# Designing a nanobody against ribosomal protein bS20

The surface this nanobody covers is mostly helical, mixing positively charged and polar side chains with hydrophobic patches. It belongs to small ribosomal subunit protein bS20 from a Planctomycetota bacterium. Nothing here is made or tested in a laboratory, so all structures and binding effects are predictions.

Target: MANSLQAKKRIRQNEKSRLRNKGAKSEIKTLTKKFHSMVESQDKAGAESAFQELSSCLDKAAKNNLYHRNNIARQKSTIAGLLAGLNG

Starting nanobody: QVQLQESGGGLVQAGGSLRLSCAASGNISRFKSMGWYRQAPGKERELVAGILYRNIIDYADSVKGRFTISRDNAKNTVYLQMNSLKPEDTAVYYCAVAKGLILYFEEDLDYWGQGTQVTVSS

Modelled complex:
């Protein structure tokens, strides 16, 4: 019986973290689609703006251990390359 | 609906080669990115090789120079040629596709295969 309150607190904290992570992943998915749309339409200014938003969100995700930092670094490199390719 | 079926896995000695194939039941040309993930016991799935938007090809550092990803849209198939295999390459390998540009996060994938086991003995 001594552990039931600590167990309830851990359950609430785990659920709060799970919901925050779900929200962060959803935001990354949305910003990735926005960036993708700007690249497909050859809108360099829009792609640059979406790139900055997405990069910021990815940096926060790395800090919060939402995804492995290596995977985030690979994604950031790829989207930077796609943005640079719009110079035409 | 798209179904993906991997084949070509098996047991191979270190230094050997395998070629994985991923046959799709639907037209994979509508997907902007495709690739191979692997999952070793007790580890998270990782993107091993991907063909991304505008044919950008990305490899995990641990497989660069040894693995080659390719596709054949006429045969609706994605391939992974694996050379100079190491025991560390032992994992279940999954084919995956997405409509989006990028495959780095599992949540962005649209379809997965069932996986094929690759075991590399020393």
């Amino acid at each position: 019986m001594a552990n039931s309150l600590q167990a309830k607190k851990r359950i609430r904290q785990n659920e709060k973290s799970r919901l925050r992570n779900k929200g962060a992943k959803s935001e990354i998915k949305t910003l990735t689609k926005k960036f993708h749309s700007m690249v497909e339409s050859q809108d360099k200014a829009g792609a640059e703006s979406a790139f900055q938003e997405l990069s910021s969100c990815l940096d926060k995700a790395a800090k919060n251990n939402l995804y492995h930092r290596n995977n985030i670094a690979r994604q950031k490199s790829t989207i930077a390359g796609l943005l640079a390719g719009l110079n035409g | 609906q798209v179904q993906l079926q991997e084949s070509g896995g098996g047991l191979v000695q270190a230094g050997g080669s395998l070629r994985l194939s991923c046959a799709a039941s639907g037209n994979i040309s509508r997907f902007k990115s495709m690739g191979w993930y692997r999952q070793a016991p007790g580890k998270e799935r990782e993107l091993v090789a991907g063909i991304l938007y505008r044919n950008i090809i990305d490899y995990a550092d641990s497989v660069k120079g040894r693995f080659t990803i390719s596709r054949d849209n006429a045969k609706n198939t994605v391939y992974l040629q694996m050379n100079s295999l190491k025991p560390e390459d032992t994992a279940v390998y999954y084919c995956a596709v997405a409509k989006g540009l990028i495959l780095y996060f599992e949540e962005d994938l649209d379809y997965w295969g069932q996986g094929t086991q690759v075991t590399v003995s020393s």

Numbering runs sequentially along each chain, without an antibody scheme. Substitutions are always in the nanobody, whose binding loops are CDR1, CDR2 and CDR3. Each mutant is made from and compared with the template, the best design so far.

## Aspartate 108 to glutamate

Asp108 in CDR3 grazes the target's Lys29. What does a longer acidic side chain do?

Prediction: The substitution is harmless but brings no clear gain, and the template stays. Glu108 only brushes the target's Thr32 and Gln75, apparently exchanging one marginal contact for others.

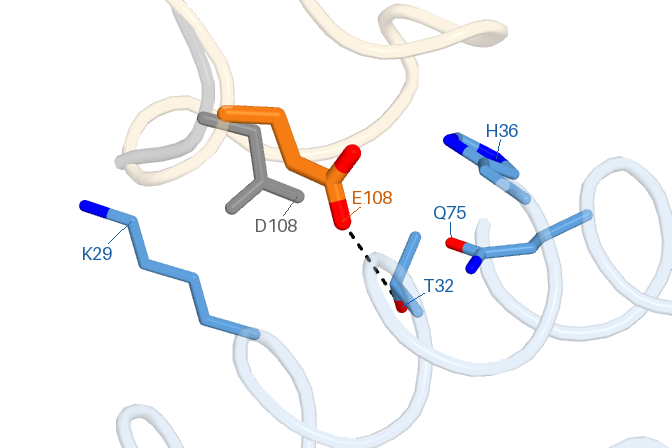
Aspartate 108 to glutamate near target Lys29, Thr32, His36 and Gln75, with the old side chain gray, the new one orange and target residues blue. Throughout, dashed lines are the polar contacts of just the one model drawn; the text goes by what most predictions agree on, which may be fewer bonds.

## Glycine 100 to asparagine

Gly100 in CDR3 makes slight contact with the target's His36. How does adding a side chain affect binding?

Prediction: This mutant is expected to be a much stronger binder and becomes the template. Asn100 rests against the target's Thr32, and CDR2 gains contacts with Ile79 and Gly81, although the salt bridge to Glu40 disappears. Replacing flexible glycine may also steady the loop.

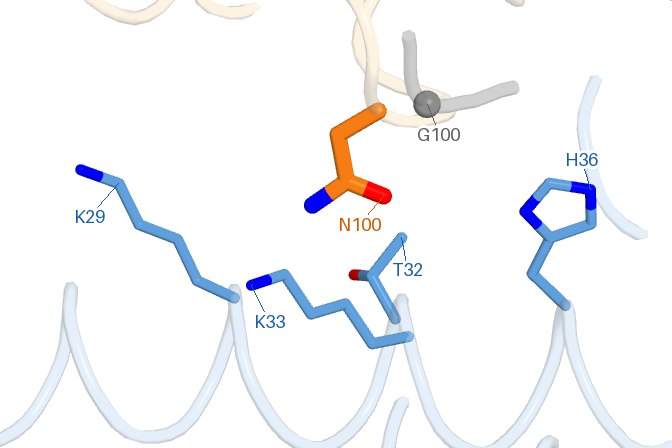
Glycine 100 to asparagine near target Lys29, Thr32, Lys33 and His36.

## Leucine 52 to valine, arginine 54 to histidine, isoleucine 56 to methionine, asparagine 100 to tyrosine

In CDR2, Leu52 meets the target's Thr78 and Ile79, Arg54 its Leu82, and Ile56 its Thr78, Gly81 and Leu82. Asn100 touches its Thr32. What follows from replacing them together?

Prediction: Predicted binding is much weaker. Val52 loses the target's Ile79, His54 has no steady partner, Met56 keeps the same neighbors, and Tyr100 moves to Lys33 and His36. CDR3 also loses backbone hydrogen bonds to Gln75. No single substitution can be blamed.

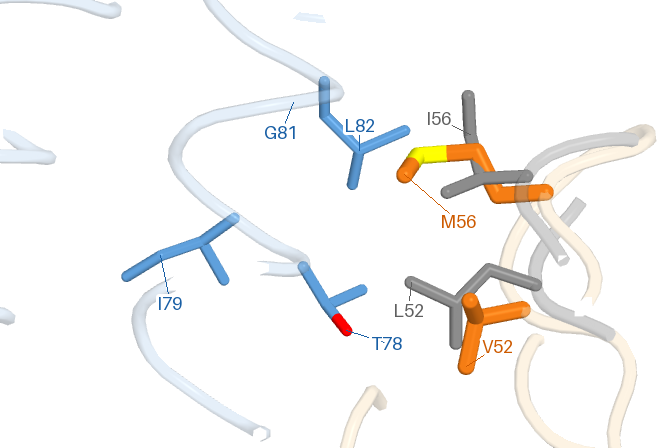
Isoleucine 56 to methionine and leucine 52 to valine near target Thr78, Ile79, Gly81 and Leu82.

## Tyrosine 53 to threonine

Tyr53 in CDR2 lies against the target's His36, Glu40 and Leu82. How does a smaller hydroxyl-bearing residue fare?

Prediction: The change is expected to hurt. Thr53 retains only Leu82, suggesting that this template relies on the ring's reach.

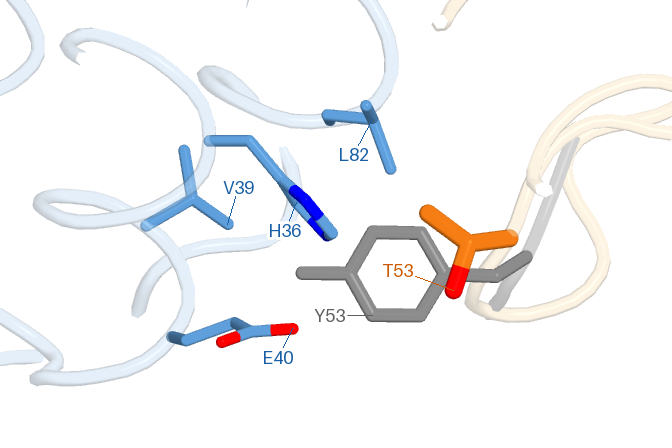
Tyrosine 53 to threonine near target His36, Val39, Glu40 and Leu82.

## Aspartate 58 to serine

The nanobody's Asp58, in CDR2, forms a salt bridge with the target's Arg74 and a hydrogen bond with Thr78. What happens with a neutral side chain?

Prediction: A weaker binder is expected. Ser58 merely skims Thr78, and the nanobody's Asp61 also loses its salt bridge to Arg74. Leaving that positive charge without these partners is the likely cost.

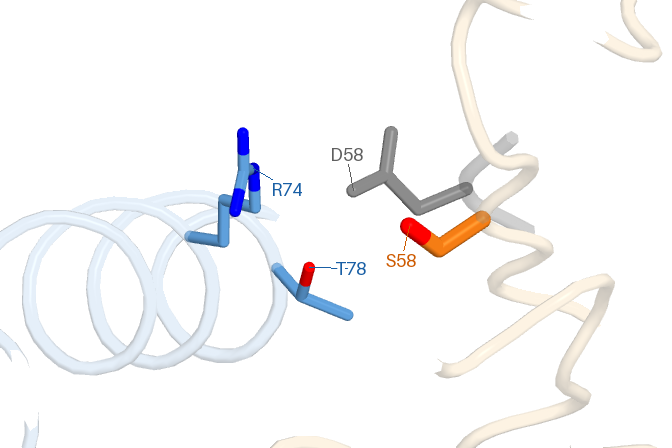
Aspartate 58 to serine near target Arg74 and Thr78.

## Leucine 52 to tryptophan

Leu52 sits against the target's Thr78 and Ile79. What does a large aromatic residue do here?

Prediction: Tryptophan is predicted to be very harmful. It keeps Thr78 but loses Ile79, while the nanobody's Arg54 leaves the target's Leu82. The double ring may be too bulky to settle here.

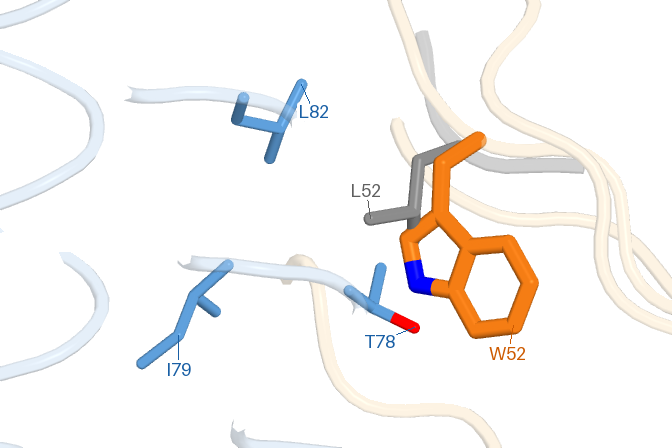
Leucine 52 to tryptophan near target Thr78, Ile79 and Leu82.

## Aspartate 108 to glutamine

In the current template, Asp108 hydrogen-bonds to the target's Tyr67. How does a longer, neutral amide compare?

Prediction: Predicted binding is far weaker. Gln108 bonds to the target's Thr32 instead, and CDR2 loses contacts around Ile79, Gly81 and Leu82. The new bond may come at the expense of the fit elsewhere.

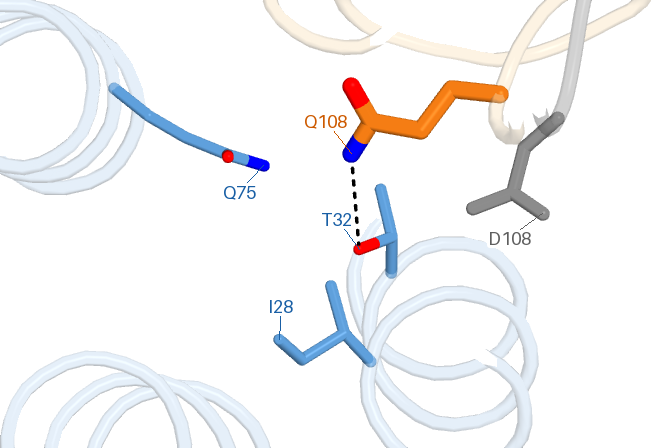
Aspartate 108 to glutamine near target Ile28, Thr32 and Gln75, with the old binder laid onto the new pose.

## Phenylalanine 105 to leucine

Phe105 in CDR3 nestles among the target's Leu58, Tyr67, Asn71, Ile72 and Gln75. What is the effect of a smaller hydrophobic residue?

Prediction: The substitution is expected to hurt badly. The mutant cannot be placed reliably on the target, so its contacts are unknown. The broad ring plausibly anchors the loop better than leucine can.

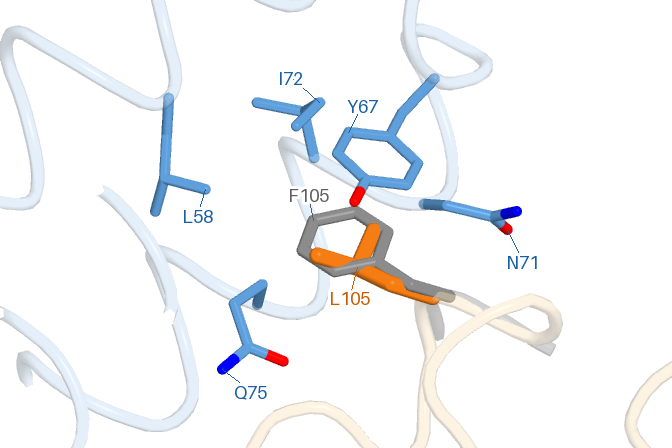
Phenylalanine 105 to leucine near target Leu58, Tyr67, Asn71, Ile72 and Gln75.

## Tyrosine 104 to leucine

Tyr104 in CDR3 lies along the target's Asn71, Arg74 and Gln75, with backbone hydrogen bonds to Asn71 and Gln75. How does leucine perform here?

Prediction: A much weaker binder is expected. Leu104 touches Gln75 and makes a backbone bond to Arg74, but the nanobody shifts, and its Leu52 leaves the target's Thr78 and Ile79. Tyrosine's flat ring probably helps set the orientation.

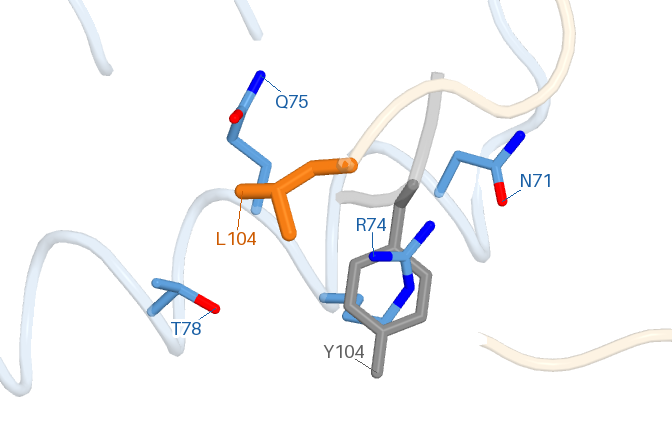
Tyrosine 104 to leucine near target Asn71, Arg74, Gln75 and Thr78.

## Tyrosine 53 to serine

Tyr53 spans the target's His36, Glu40 and Leu82. What does serine make of this position?

Prediction: It is predicted to be very harmful. Ser53 only grazes Glu40, and neighboring CDR2 residues lose contacts with the target's Ile79, Gly81 and Leu82. In this setting the ring seems to support the whole loop.

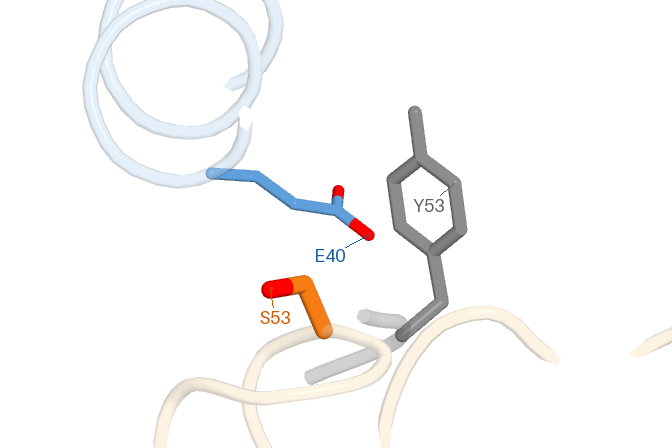
Tyrosine 53 to serine near target Glu40, with the old binder laid onto the new pose.

## Aspartate 108 to tyrosine

Asp108 still hydrogen-bonds to the target's Tyr67. What changes with an aromatic side chain?

Prediction: Predicted binding is stronger, and this mutant becomes the template. Tyr108 lies against the target's Lys25, Ile28 and Lys29 and hydrogen-bonds to the Lys25 backbone. Lysine's long hydrocarbon stem offers a surface for a ring, which may explain the gain. Asn100 is retained but loses its contact with the target's Thr32.

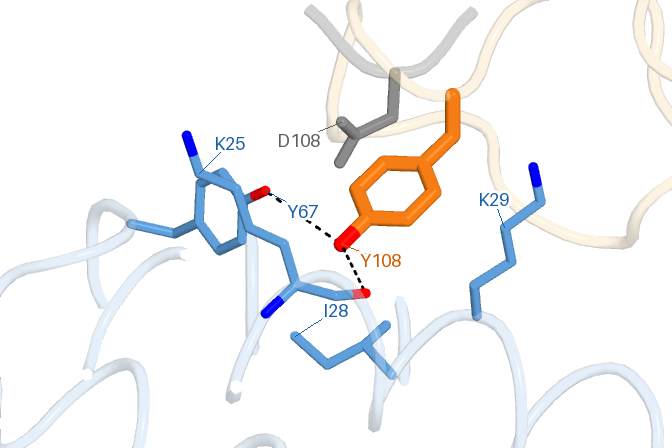
Aspartate 108 to tyrosine near target Lys25, Ile28, Lys29 and Tyr67.

## Tyrosine 53 to serine, alongside Tyr108

Tyr53 now hydrogen-bonds to the target's His36 and Glu40 as well as resting against them and Leu82. How does serine fare in this template?

Prediction: The substitution is expected to hurt. Ser53 has only a faint contact with Leu82, and the nanobody's Arg54 loses a salt bridge to Glu40. Serine alone seems too short to replace the ring's interactions.

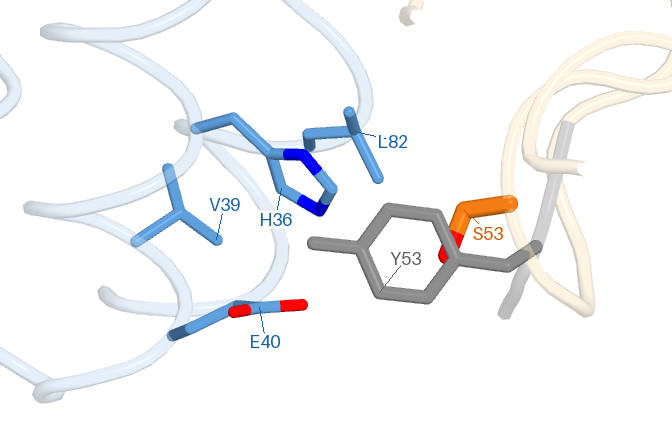
Tyrosine 53 to serine near target His36, Val39, Glu40 and Leu82.

## Lysine 32 to isoleucine, leucine 52 to phenylalanine, tyrosine 53 to serine, isoleucine 102 to leucine

The nanobody's Lys32, in CDR1, touches the target's His36. Leu52 meets the target's Thr78 and Ile79, Tyr53 its His36, Glu40 and Leu82, and Ile102 in CDR3 its Thr32. What is the combined effect?

Prediction: The combination is predicted to be helpful, and all four substitutions enter the template. Ile32 and Ser53 both touch the target's His36, with serine hydrogen-bonding to it. Phe52 keeps Thr78, and Leu102 reaches Ile28 as well as Thr32. The nanobody's Glu44, Leu47 and Tyr104 gain hydrogen bonds to the target's His68, Arg74 and Thr78, respectively. Serine alone is unfavorable, so its new neighbors probably accommodate it or outweigh its cost, but none can be credited individually.

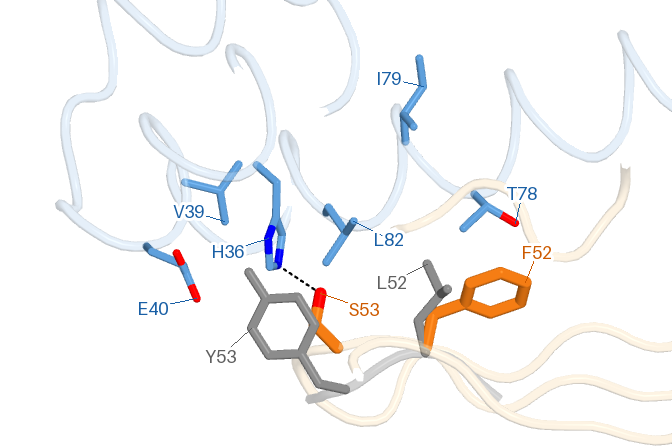
Tyrosine 53 to serine and leucine 52 to phenylalanine near target His36, Val39, Glu40, Thr78, Ile79 and Leu82.

## Phenylalanine 52 to leucine, tyrosine 59 to serine, tyrosine 104 to glutamine, phenylalanine 105 to isoleucine

Phe52 touches the target's Thr78, and Tyr59 in CDR2 brushes its Arg74. Tyr104 covers the target's Arg74, Gln75 and Thr78, and Phe105 its Tyr67, Asn71, Ile72 and Gln75. What happens without these rings?

Prediction: Predicted binding is weaker. Leu52 and Ser59 keep the same partners. Gln104 meets the target's Asn71, Arg74 and Gln75 but loses Thr78, while Ile105 retains only Tyr67. Reduced CDR3 packing is a plausible cause, though it is not isolated here.

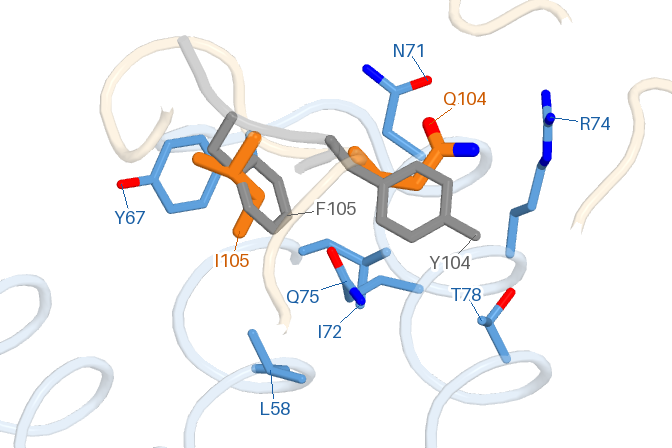
Tyrosine 104 to glutamine and phenylalanine 105 to isoleucine near target Tyr67, Asn71, Ile72, Arg74, Gln75 and Thr78.

## Aspartate 58 to tyrosine, leucine 103 to serine, glutamate 107 to tryptophan, tyrosine 108 to tryptophan

Asp58 pairs with the target's Arg74. In CDR3, Leu103 skims the target's Gln75, Glu107 forms a salt bridge with its Lys25, and Tyr108 contacts its Lys25, Lys29 and Tyr67. How does this set fare?

Prediction: The mutant is expected to bind far more weakly. The nanobody shifts, with Tyr58 against the target's Leu82, Trp107 against Lys29 and Tyr67, and Trp108 against Ile28 and Thr32. Ser103 stays marginal. The new packing apparently cannot repay the lost salt bridges and altered fit.

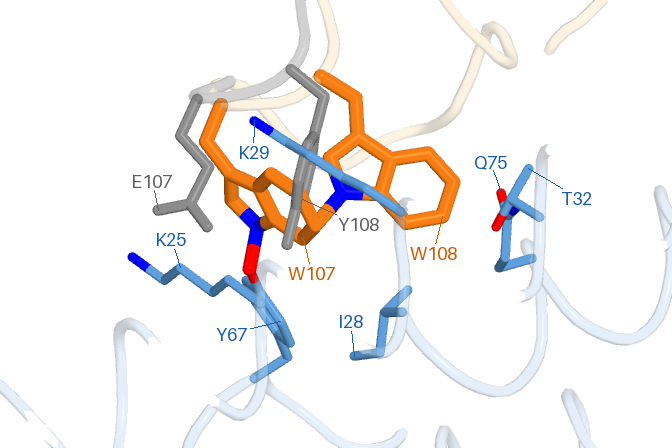
Tyrosine 108 to tryptophan and glutamate 107 to tryptophan near target Lys25, Ile28, Lys29, Thr32 and Tyr67.

## Tyrosine 59 to proline, leucine 103 to phenylalanine, tyrosine 104 to lysine, phenylalanine 105 to tyrosine

Tyr59 and Leu103 lightly touch the target's Arg74 and Gln75, respectively, while Tyr104 and Phe105 cover its surface from Tyr67 to Thr78. What do these replacements do?

Prediction: Together they are predicted to be very harmful, and no dependable binding arrangement emerges. Lysine might repel the target's Arg74, or proline might distort the nanobody's backbone, but the cause is unresolved.

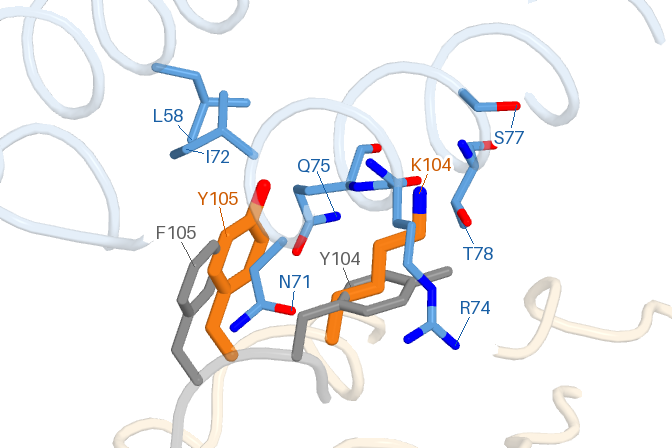
Phenylalanine 105 to tyrosine and tyrosine 104 to lysine near target Asn71, Ile72, Arg74, Gln75 and Thr78, with the mutant laid onto the earlier design's pose.

## Tyrosine 104 to tryptophan

Tyr104 rests on the target's Arg74, Gln75 and Thr78 and hydrogen-bonds to Thr78. How does a larger ring compare?

Prediction: Tryptophan is expected to hurt. It keeps the hydrogen bond but no longer packs against Thr78, and the nanobody's Leu47 loses its backbone bond to Arg74. With other contacts gained, the explanation is uncertain, though shape may matter.

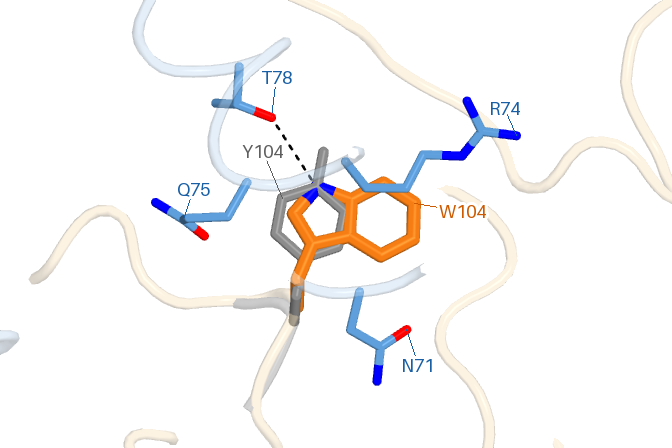
Tyrosine 104 to tryptophan near target Asn71, Arg74, Gln75 and Thr78.

## Aspartate 58 to asparagine, tyrosine 59 to serine, tyrosine 104 to asparagine, phenylalanine 105 to leucine

Asp58 pairs with the target's Arg74, which Tyr59 grazes. Tyr104 and Phe105 flank its Gln75. What results from changing all four?

Prediction: A weaker binder is expected. Asn58 hydrogen-bonds to the target's Thr78 and Arg74 backbone, Asn104 bonds to Gln75 and Thr78, and Ser59 remains peripheral. Leu105 holds only Tyr67 and Asn71. These bonds seemingly cannot replace the salt bridge and ring packing.

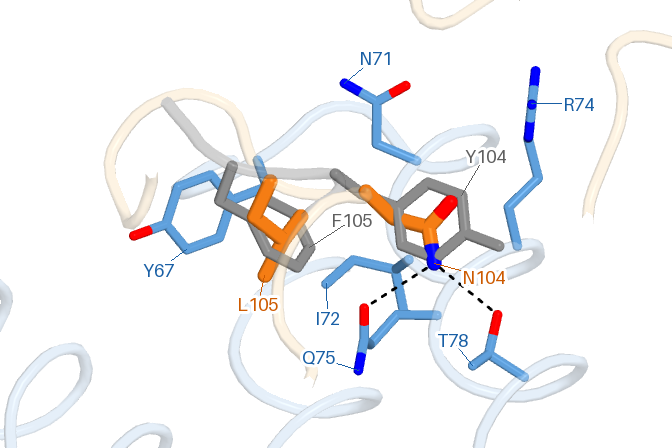
Tyrosine 104 to asparagine and phenylalanine 105 to leucine near target Tyr67, Asn71, Ile72, Arg74, Gln75 and Thr78.

## The resulting design and what the target favors

The best design is the template carrying Ile32, Phe52, Ser53, Asn100, Leu102 and Tyr108. It is predicted to bind much more strongly than the starting nanobody, with a confidently modelled interface.

Final nanobody: QVQLQESGGGLVQAGGSLRLSCAASGNISRFISMGWYRQAPGKERELVAGIFSRNIIDYADSVKGRFTISRDNAKNTVYLQMNSLKPEDTAVYYCAVAKNLLLYFEEYLDYWGQGTQVTVSS

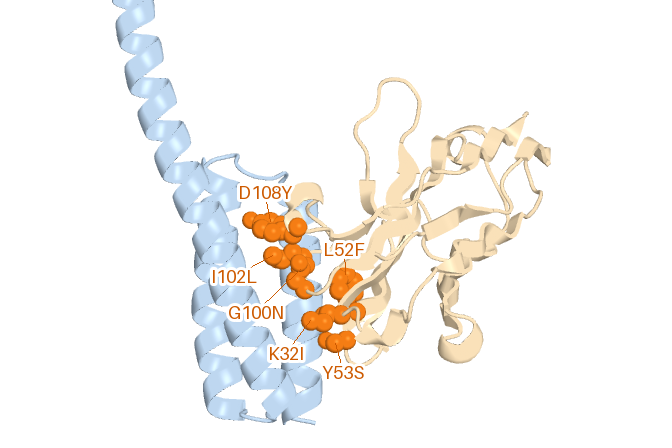
The final complex, with the target pale blue, the binder pale orange and side chains that differ from the start as orange spheres.

The predictions favor a CDR3 with well-fitted rings: Phe105 against the target's Tyr67 and Ile72, Tyr104 along its Arg74, Gln75 and Thr78, and Tyr108 beside its Lys25 and Lys29. They prefer asparagine to glycine at nanobody position 100. Leu101 and Leu102, never tested alone, add hydrophobic cover around the target's Thr32.

Acidic Asp58 is favored opposite the target's Arg74, and Glu107 similarly complements its Lys25. Nanobody position 52 suits leucine or phenylalanine, while position 53 prefers tyrosine to smaller residues unless other positions change with it. The predictions argue against tryptophan at 52 or 104, leucine at 104 or 105, glutamine at 108, and removing the charge at 58.